Designing a minibinder against an ArsR family transcriptional regulator

A protein surface that mixes greasy side chains with charged ones poses a double problem: a binder has to cover the nonpolar groups while leaving each charge either paired or in water. The site on this target, an ArsR family transcriptional regulator from Actinomycetota, is such a surface. It is mostly helical, with phenylalanines, leucines and methionines lying close to acidic and basic residues.

The target sequence, which may be a single domain of the protein, is: MPHVPALKAEFFKAIGHPVRIRALELLSEGEHSVSDLLAAMDVSQAHLSQQLAILRRAGLVVARREGANVFYALTDARMADLLAVAREMLVDMATATRDELLRA

The starting binder, 92 residues long, is: SPGLTLRELADALREFVVRNPDPDPEASREFVRENMGVDSEEFGRRFYELVRDFLRRFAEFAGTGDEDRLGRIVIEFLLDFLELRAEARAAQ

The predicted pose of the binder on its target:
């Protein structure tokens, strides 16, 4: 069965770029077209397409074509839960830091 | 534990980390027993070290404004935790 350290390294390699992390965060909210992702991100279409290809090869996202449009979604709904928890955790910890500064 | 979804387990971890900014080994061992189904000094110690190392890394970058770095640190921690849990379940 898979060697967990190797799977972790492959996953980090895939999400080790800010554009890829942001795309995964948006896709945790549901399926998005490339146009939707571009509207929410400050990157060129060519750059986004390259990063989405990296995520797809790593098995983290799936693509479907509908006419001239391409839609992306997370491969596994459990990844959406993991990413949602990560975001909530970051917000909670950042909020605690800000509250400490405001008391000073 | 057999009854927890991935989301529920991850939420329990989040609450533990937020409520224990200065973790201790006893609370960490209790977490492992209650949420991973293993009463083990080894896995308790490994979980304690994982949380301690995560909190140190988070604190190192919290004042820098590098939100992308902080996000990656959090994701790495969650993946490390899931790896630890998988090992704990396999040891049973």

All structures and outcomes described here are computed predictions rather than measurements, and real binding may differ. At the start, binder helix 1 lies along the target from R78 to D92, helix 3 meets target M89, L90 and M93, and helix 4 spans residues from both ends of the target chain. Each round makes a substitution in the parent, meaning the best design so far.

Should V18I be adopted in binder helix 1, the target is predicted to be held about equally tightly. Valine only grazes target D92 and M93, whereas the slightly larger isoleucine rests against both. Elsewhere, binder L78 gains target M89 and binder E83 loses target V4. These shifts bring no net benefit, and the parent stays.

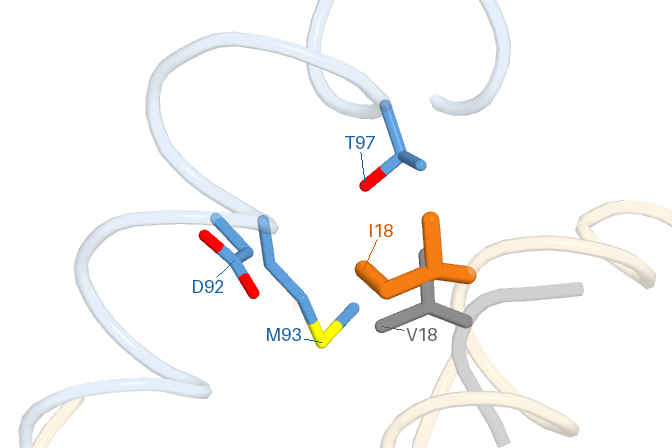
V18I is shown with the old side chain in gray, the new one in orange, and target D92, M93 and T97 in blue. Dashes in these pictures mark polar contacts in a single prediction; the text counts only contacts that most of the models share.

Predicted binding deteriorates after R14A in helix 1. The arginine lies against target V85, E88 and M89 and forms salt bridges with E88 and D92. Alanine has neither its reach nor its charge, which probably accounts for the loss, although the variant cannot be placed reliably on the target. R14 is retained.

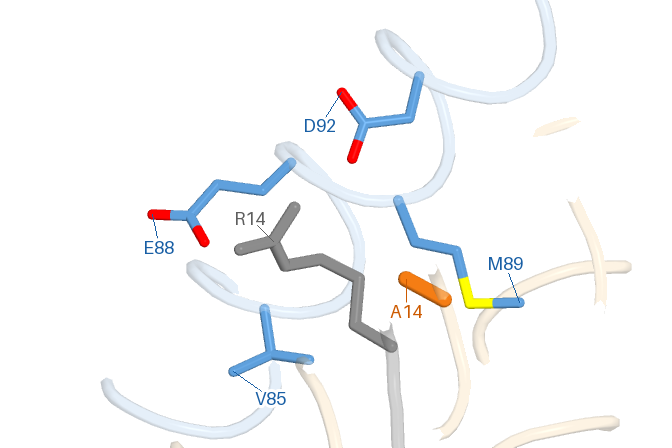
R14A is shown with target V85, E88, M89 and D92.

Assuming the binder acquires R19D, also in helix 1, the complex is expected to be about as stable as before. Neither arginine nor aspartate makes a lasting contact with the target, which is presumably why even a charge reversal matters so little. The parent is unchanged.

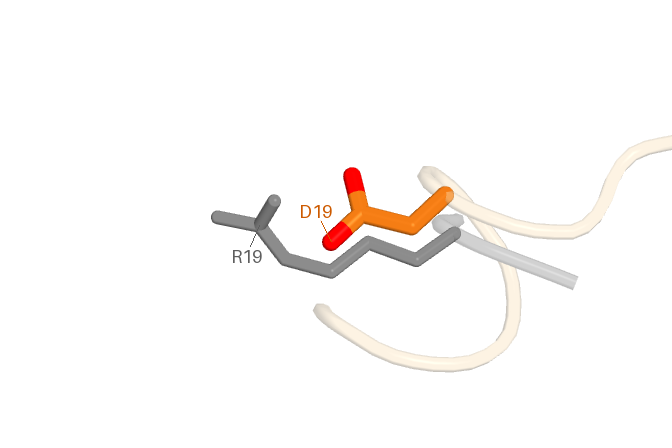
R19D is shown with no target residue close enough to draw.

With R69V in helix 4, the modelled hold on the target stays about the same. Here a long, charged side chain gives way to a short, nonpolar one, but neither consistently reaches the target. A hydrophobic group with nothing to cover has little to offer an interface, and the substitution is dropped.

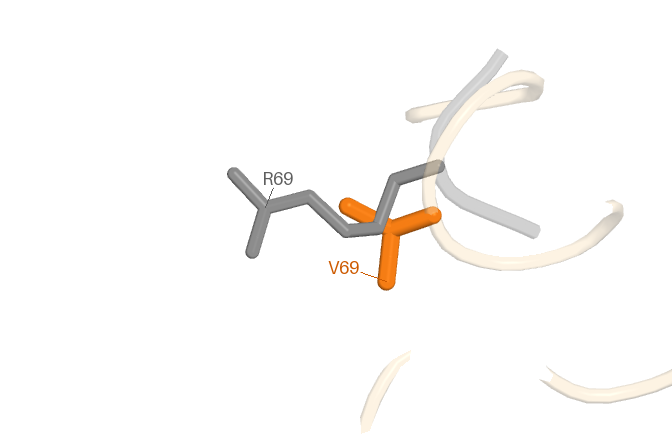
R69V is shown with no target residue within drawing range.

Computed binding deteriorates after F58V in helix 3. The phenylalanine ring sits against target L90 and M93, a good match of nonpolar surfaces. The valine variant gives no trustworthy bound arrangement, so its contacts are unknown, but a likely explanation is that valine is too short to fill the ring's place. F58 stays.

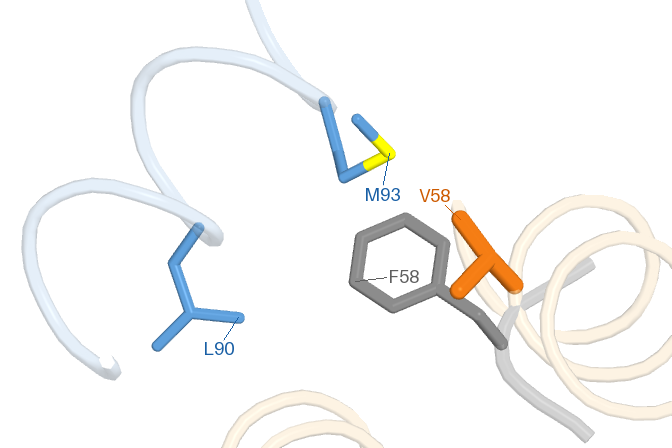
F58V is shown with target L90 and M93.

Assuming the binder acquires R14L, the complex is predicted to be less stable. As with alanine, the binder's placement becomes uncertain. Leucine offers nonpolar bulk but cannot reproduce the salt bridges to target E88 and D92. Together, these substitutions suggest that the position needs arginine's charge, its length, or both, and the parent keeps it.

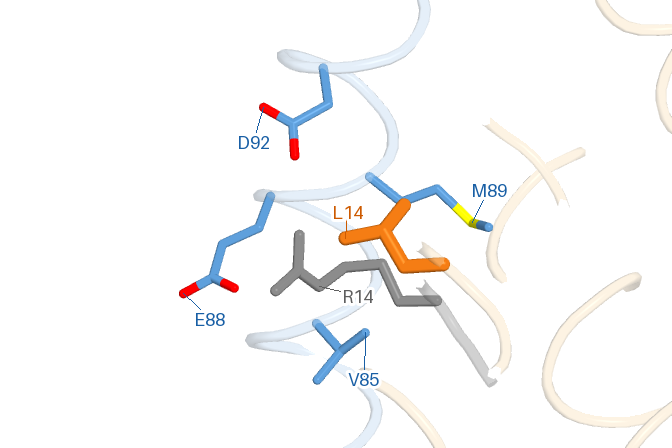
R14L is shown with target V85, E88, M89 and D92.

Should L79V be adopted in helix 4, the target is expected to be held about as tightly. Leucine touches target F11 and L82, while valine touches K8, F11 and F12. The smaller side chain appears to trade one set of neighbors for another of similar worth, and the parent retains leucine.

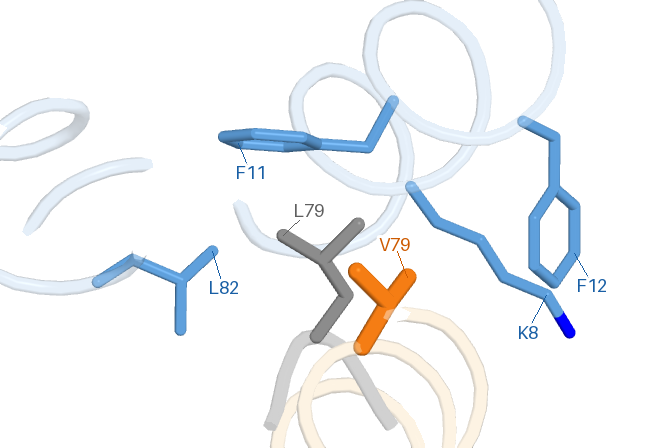
L79V is shown with target K8, F11, F12 and L82.

Predicted binding improves after G71W in helix 4. Glycine, having no side chain, scarcely reaches target L90, whereas tryptophan lies against I21, L83 and L90. Binder V18 also settles against target D92, and binder E83 loses target V4. The broad indole ring probably fills unused space between nonpolar residues from both ends of the target chain, and replacing glycine may also steady the helix. The G71W design becomes the parent.

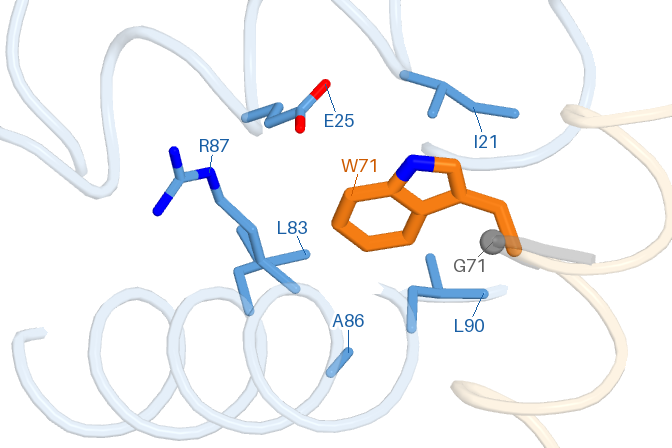
G71W is shown with target I21, E25, L83, A86, R87 and L90.

Assuming this parent acquires D68L, a turn earlier in helix 4, the modelled complex is more stable. The aspartate only brushes target P18, while leucine rests on target I21. Elsewhere, binder L6 gains target L82, binder W71 and L79 lose target L83 and L82 respectively, and the salt bridge from binder E83 to target K8 opens. A nonpolar side chain plausibly suits this proline and isoleucine surface better than a carboxylate, which is costly to remove from water. D68L is carried forward alongside G71W.

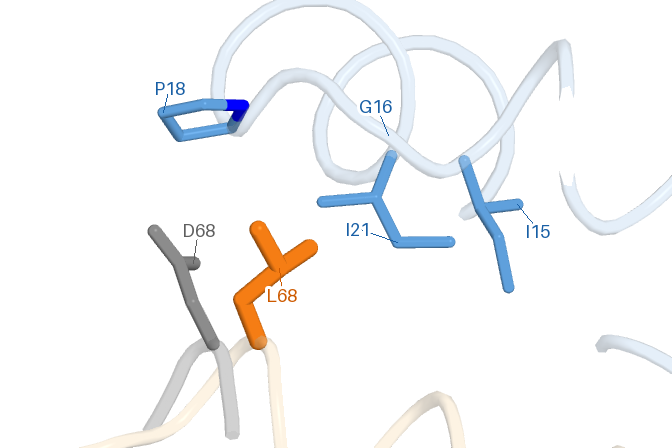
D68L is shown with target I15, G16, P18 and I21.

Should V18I be made in the new parent, the target is predicted to be held about equally tightly. Valine now lies against target D92, and isoleucine extends that contact to M93. As before, the extra methyl group finds a neighbor without a clear benefit, so valine stays.

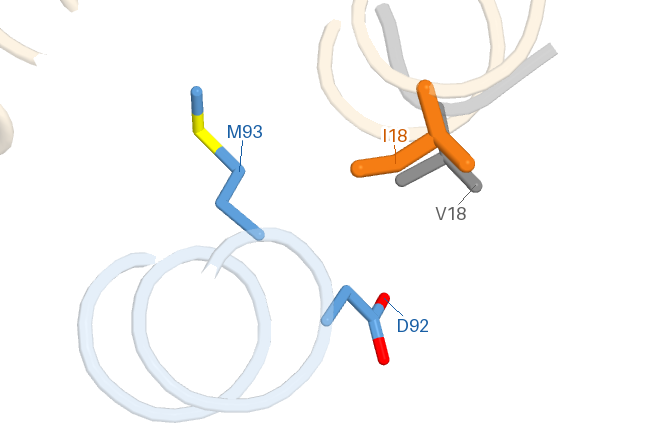
V18I is shown with target D92 and M93.

Computed binding remains comparable after V18R. Although an arginine could in principle pair with target D92, this one gives up valine's contact there and finds no steady partner. Binder L55 gains target M93 as binder V17 loses it, and binder L68 gains target H17. A nearby opposite charge evidently does not guarantee a salt bridge. The parent is unchanged.

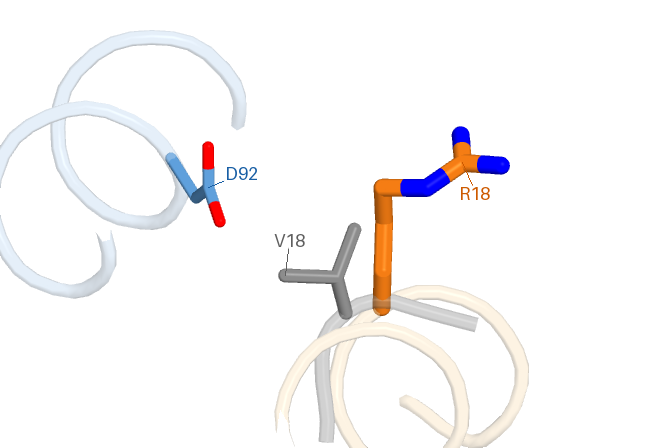
V18R is shown with target D92.

Assuming the binder acquires F58W, the complex is expected to be about as stable as before. Tryptophan preserves the contacts with target L90 and M93, reaches A94 and forms a hydrogen bond to T97. Read with the valine result, this suggests that a large ring serves the position and that phenylalanine is already large enough. Binder L79 regains target L82, while binder L6 loses it and binder R14 loses target V85. F58 is retained.

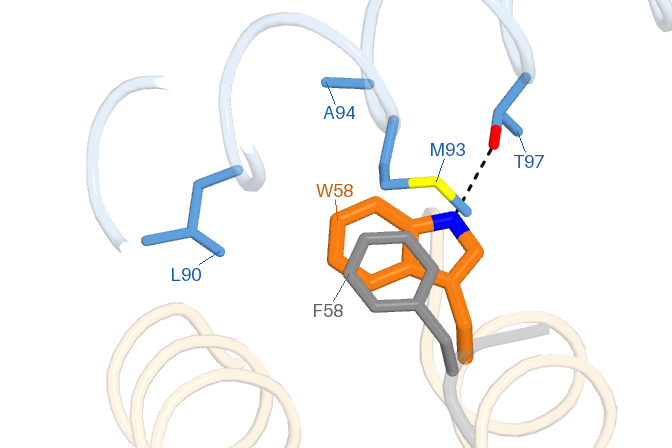
F58W is shown with target L90, M93, A94 and T97.

Should R72M be adopted in helix 4, the target is predicted to be held more tightly. Arginine makes only glancing contact with target F12 and I15, whereas methionine settles onto both and onto G16. Its flexible, uncharged side chain probably fits this nonpolar patch more comfortably. Nearby, binder L68 gains target G16 and H17, and binder L79 gains target F12, although binder L6 and I75 lose target L82 and A86 respectively. R72M joins G71W and D68L in the parent.

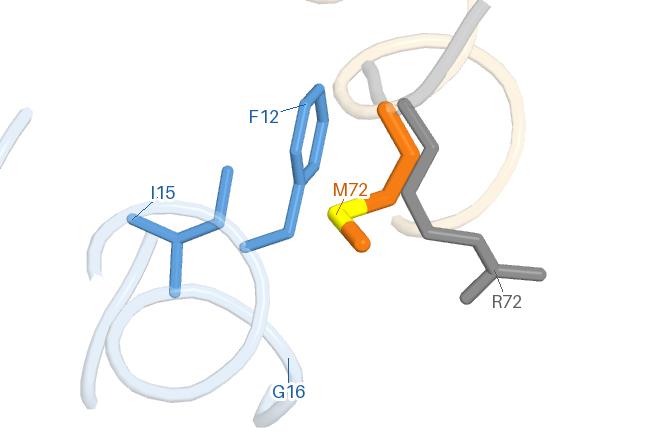
R72M is shown with target F12, I15 and G16.

Modelled binding deteriorates after E76A in helix 4. Both glutamate and alanine touch target F12, and binder E83 even regains its salt bridge with target K8, so the contacts do not explain the loss. The parent keeps E76.

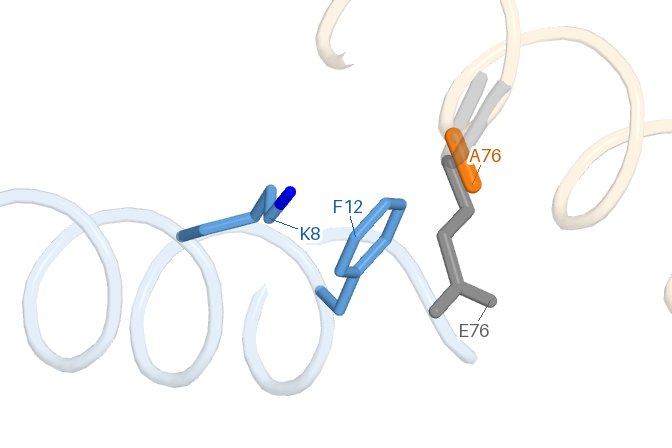
E76A is shown with target K8 and F12.

Assuming F58W is added to the parent that now carries M72, the predicted complex is about as stable as before. Tryptophan again keeps target L90 and M93 while adding A94 and the hydrogen bond to T97, this time with no losses elsewhere. The new bond may simply replace one to water. Phenylalanine stays.

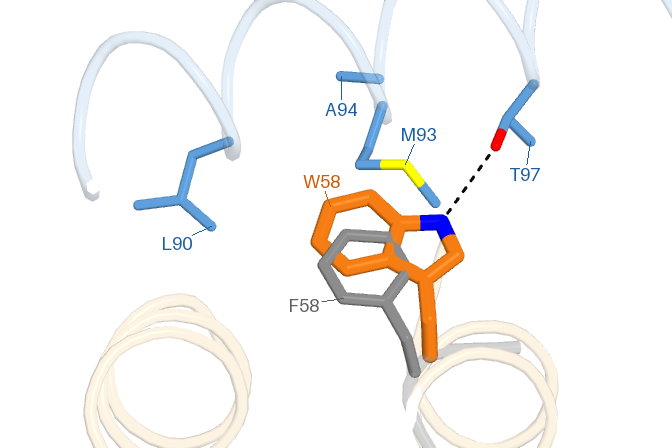
F58W is shown beside target L90, M93, A94 and T97.

With D80Q in helix 4, the target is expected to be held about equally tightly. Aspartate forms a salt bridge with target K8, which the neutral glutamine hardly touches. That ion pair seems to contribute little, as is common where water competes for both charges. The substitution is not carried forward.

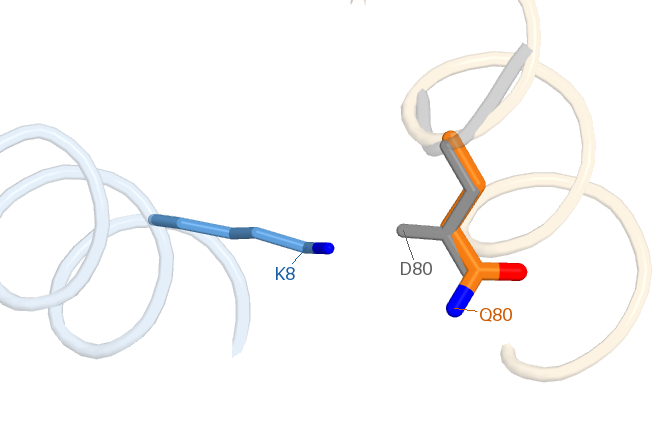
D80Q is shown with target K8.

Predicted binding deteriorates after E76Y. Tyrosine keeps the contact with target F12 and adds K8, and binder E83 again pairs with that lysine, so the contacts offer no clear cause. Since a small and a large neutral side chain both fare worse, glutamate's charge may matter, perhaps through a longer-range attraction to target K8. E76 is retained.

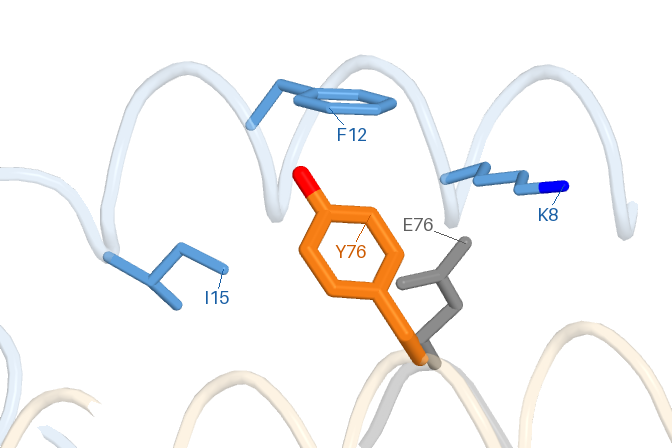
E76Y is shown with target K8, F12 and I15.

The best design overall carries D68L, G71W and R72M. It is predicted to bind far better than the starting design, and its interface is modelled with confidence.

Its sequence is: SPGLTLRELADALREFVVRNPDPDPEASREFVRENMGVDSEEFGRRFYELVRDFLRRFAEFAGTGDELRLWMIVIEFLLDFLELRAEARAAQ

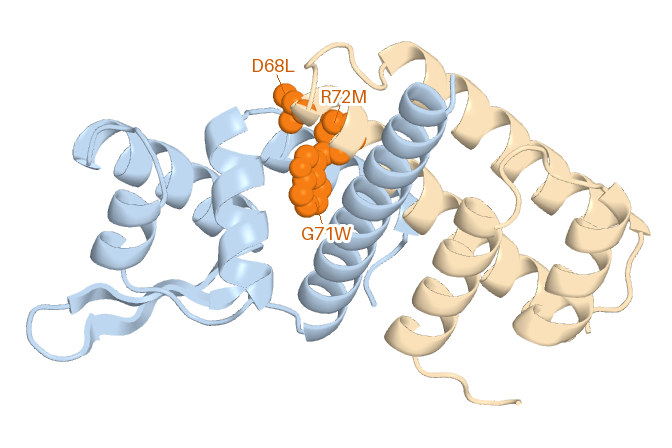
The whole final complex is shown with the target in pale blue, the binder in pale orange, and the side chains changed by D68L, G71W and R72M as orange spheres.

Against this target, the predictions favor a helix 4 with substantial nonpolar side chains at binder positions 68, 71 and 72. In the final complex, L68 covers target G16, H17, P18 and I21, W71 reaches from target I21 and E25 across to A86, R87 and L90, and M72 covers target F12, I15 and G16. They extend a hydrophobic face formed by binder V74, I75, F77, L78 and L79. Of these, only L79 is varied, and it tolerates valine.

On the other helices, the predictions favor a long, positively charged arginine at binder position 14, facing target E88 and D92, and a large aromatic ring at position 58, against target L90 and M93. They also favor keeping glutamate at position 76 in helix 4, for reasons that are less clear. The substitutions to avoid are alanine or leucine at 14, valine at 58, and alanine or tyrosine at 76, while those tried at binder positions 18, 19, 69 and 80 make little difference. An added contact or hydrogen bond is not enough in itself: the predicted gains come where a glycine or a loosely engaged charged residue faces nonpolar target surface and gives way to a side chain that can cover it.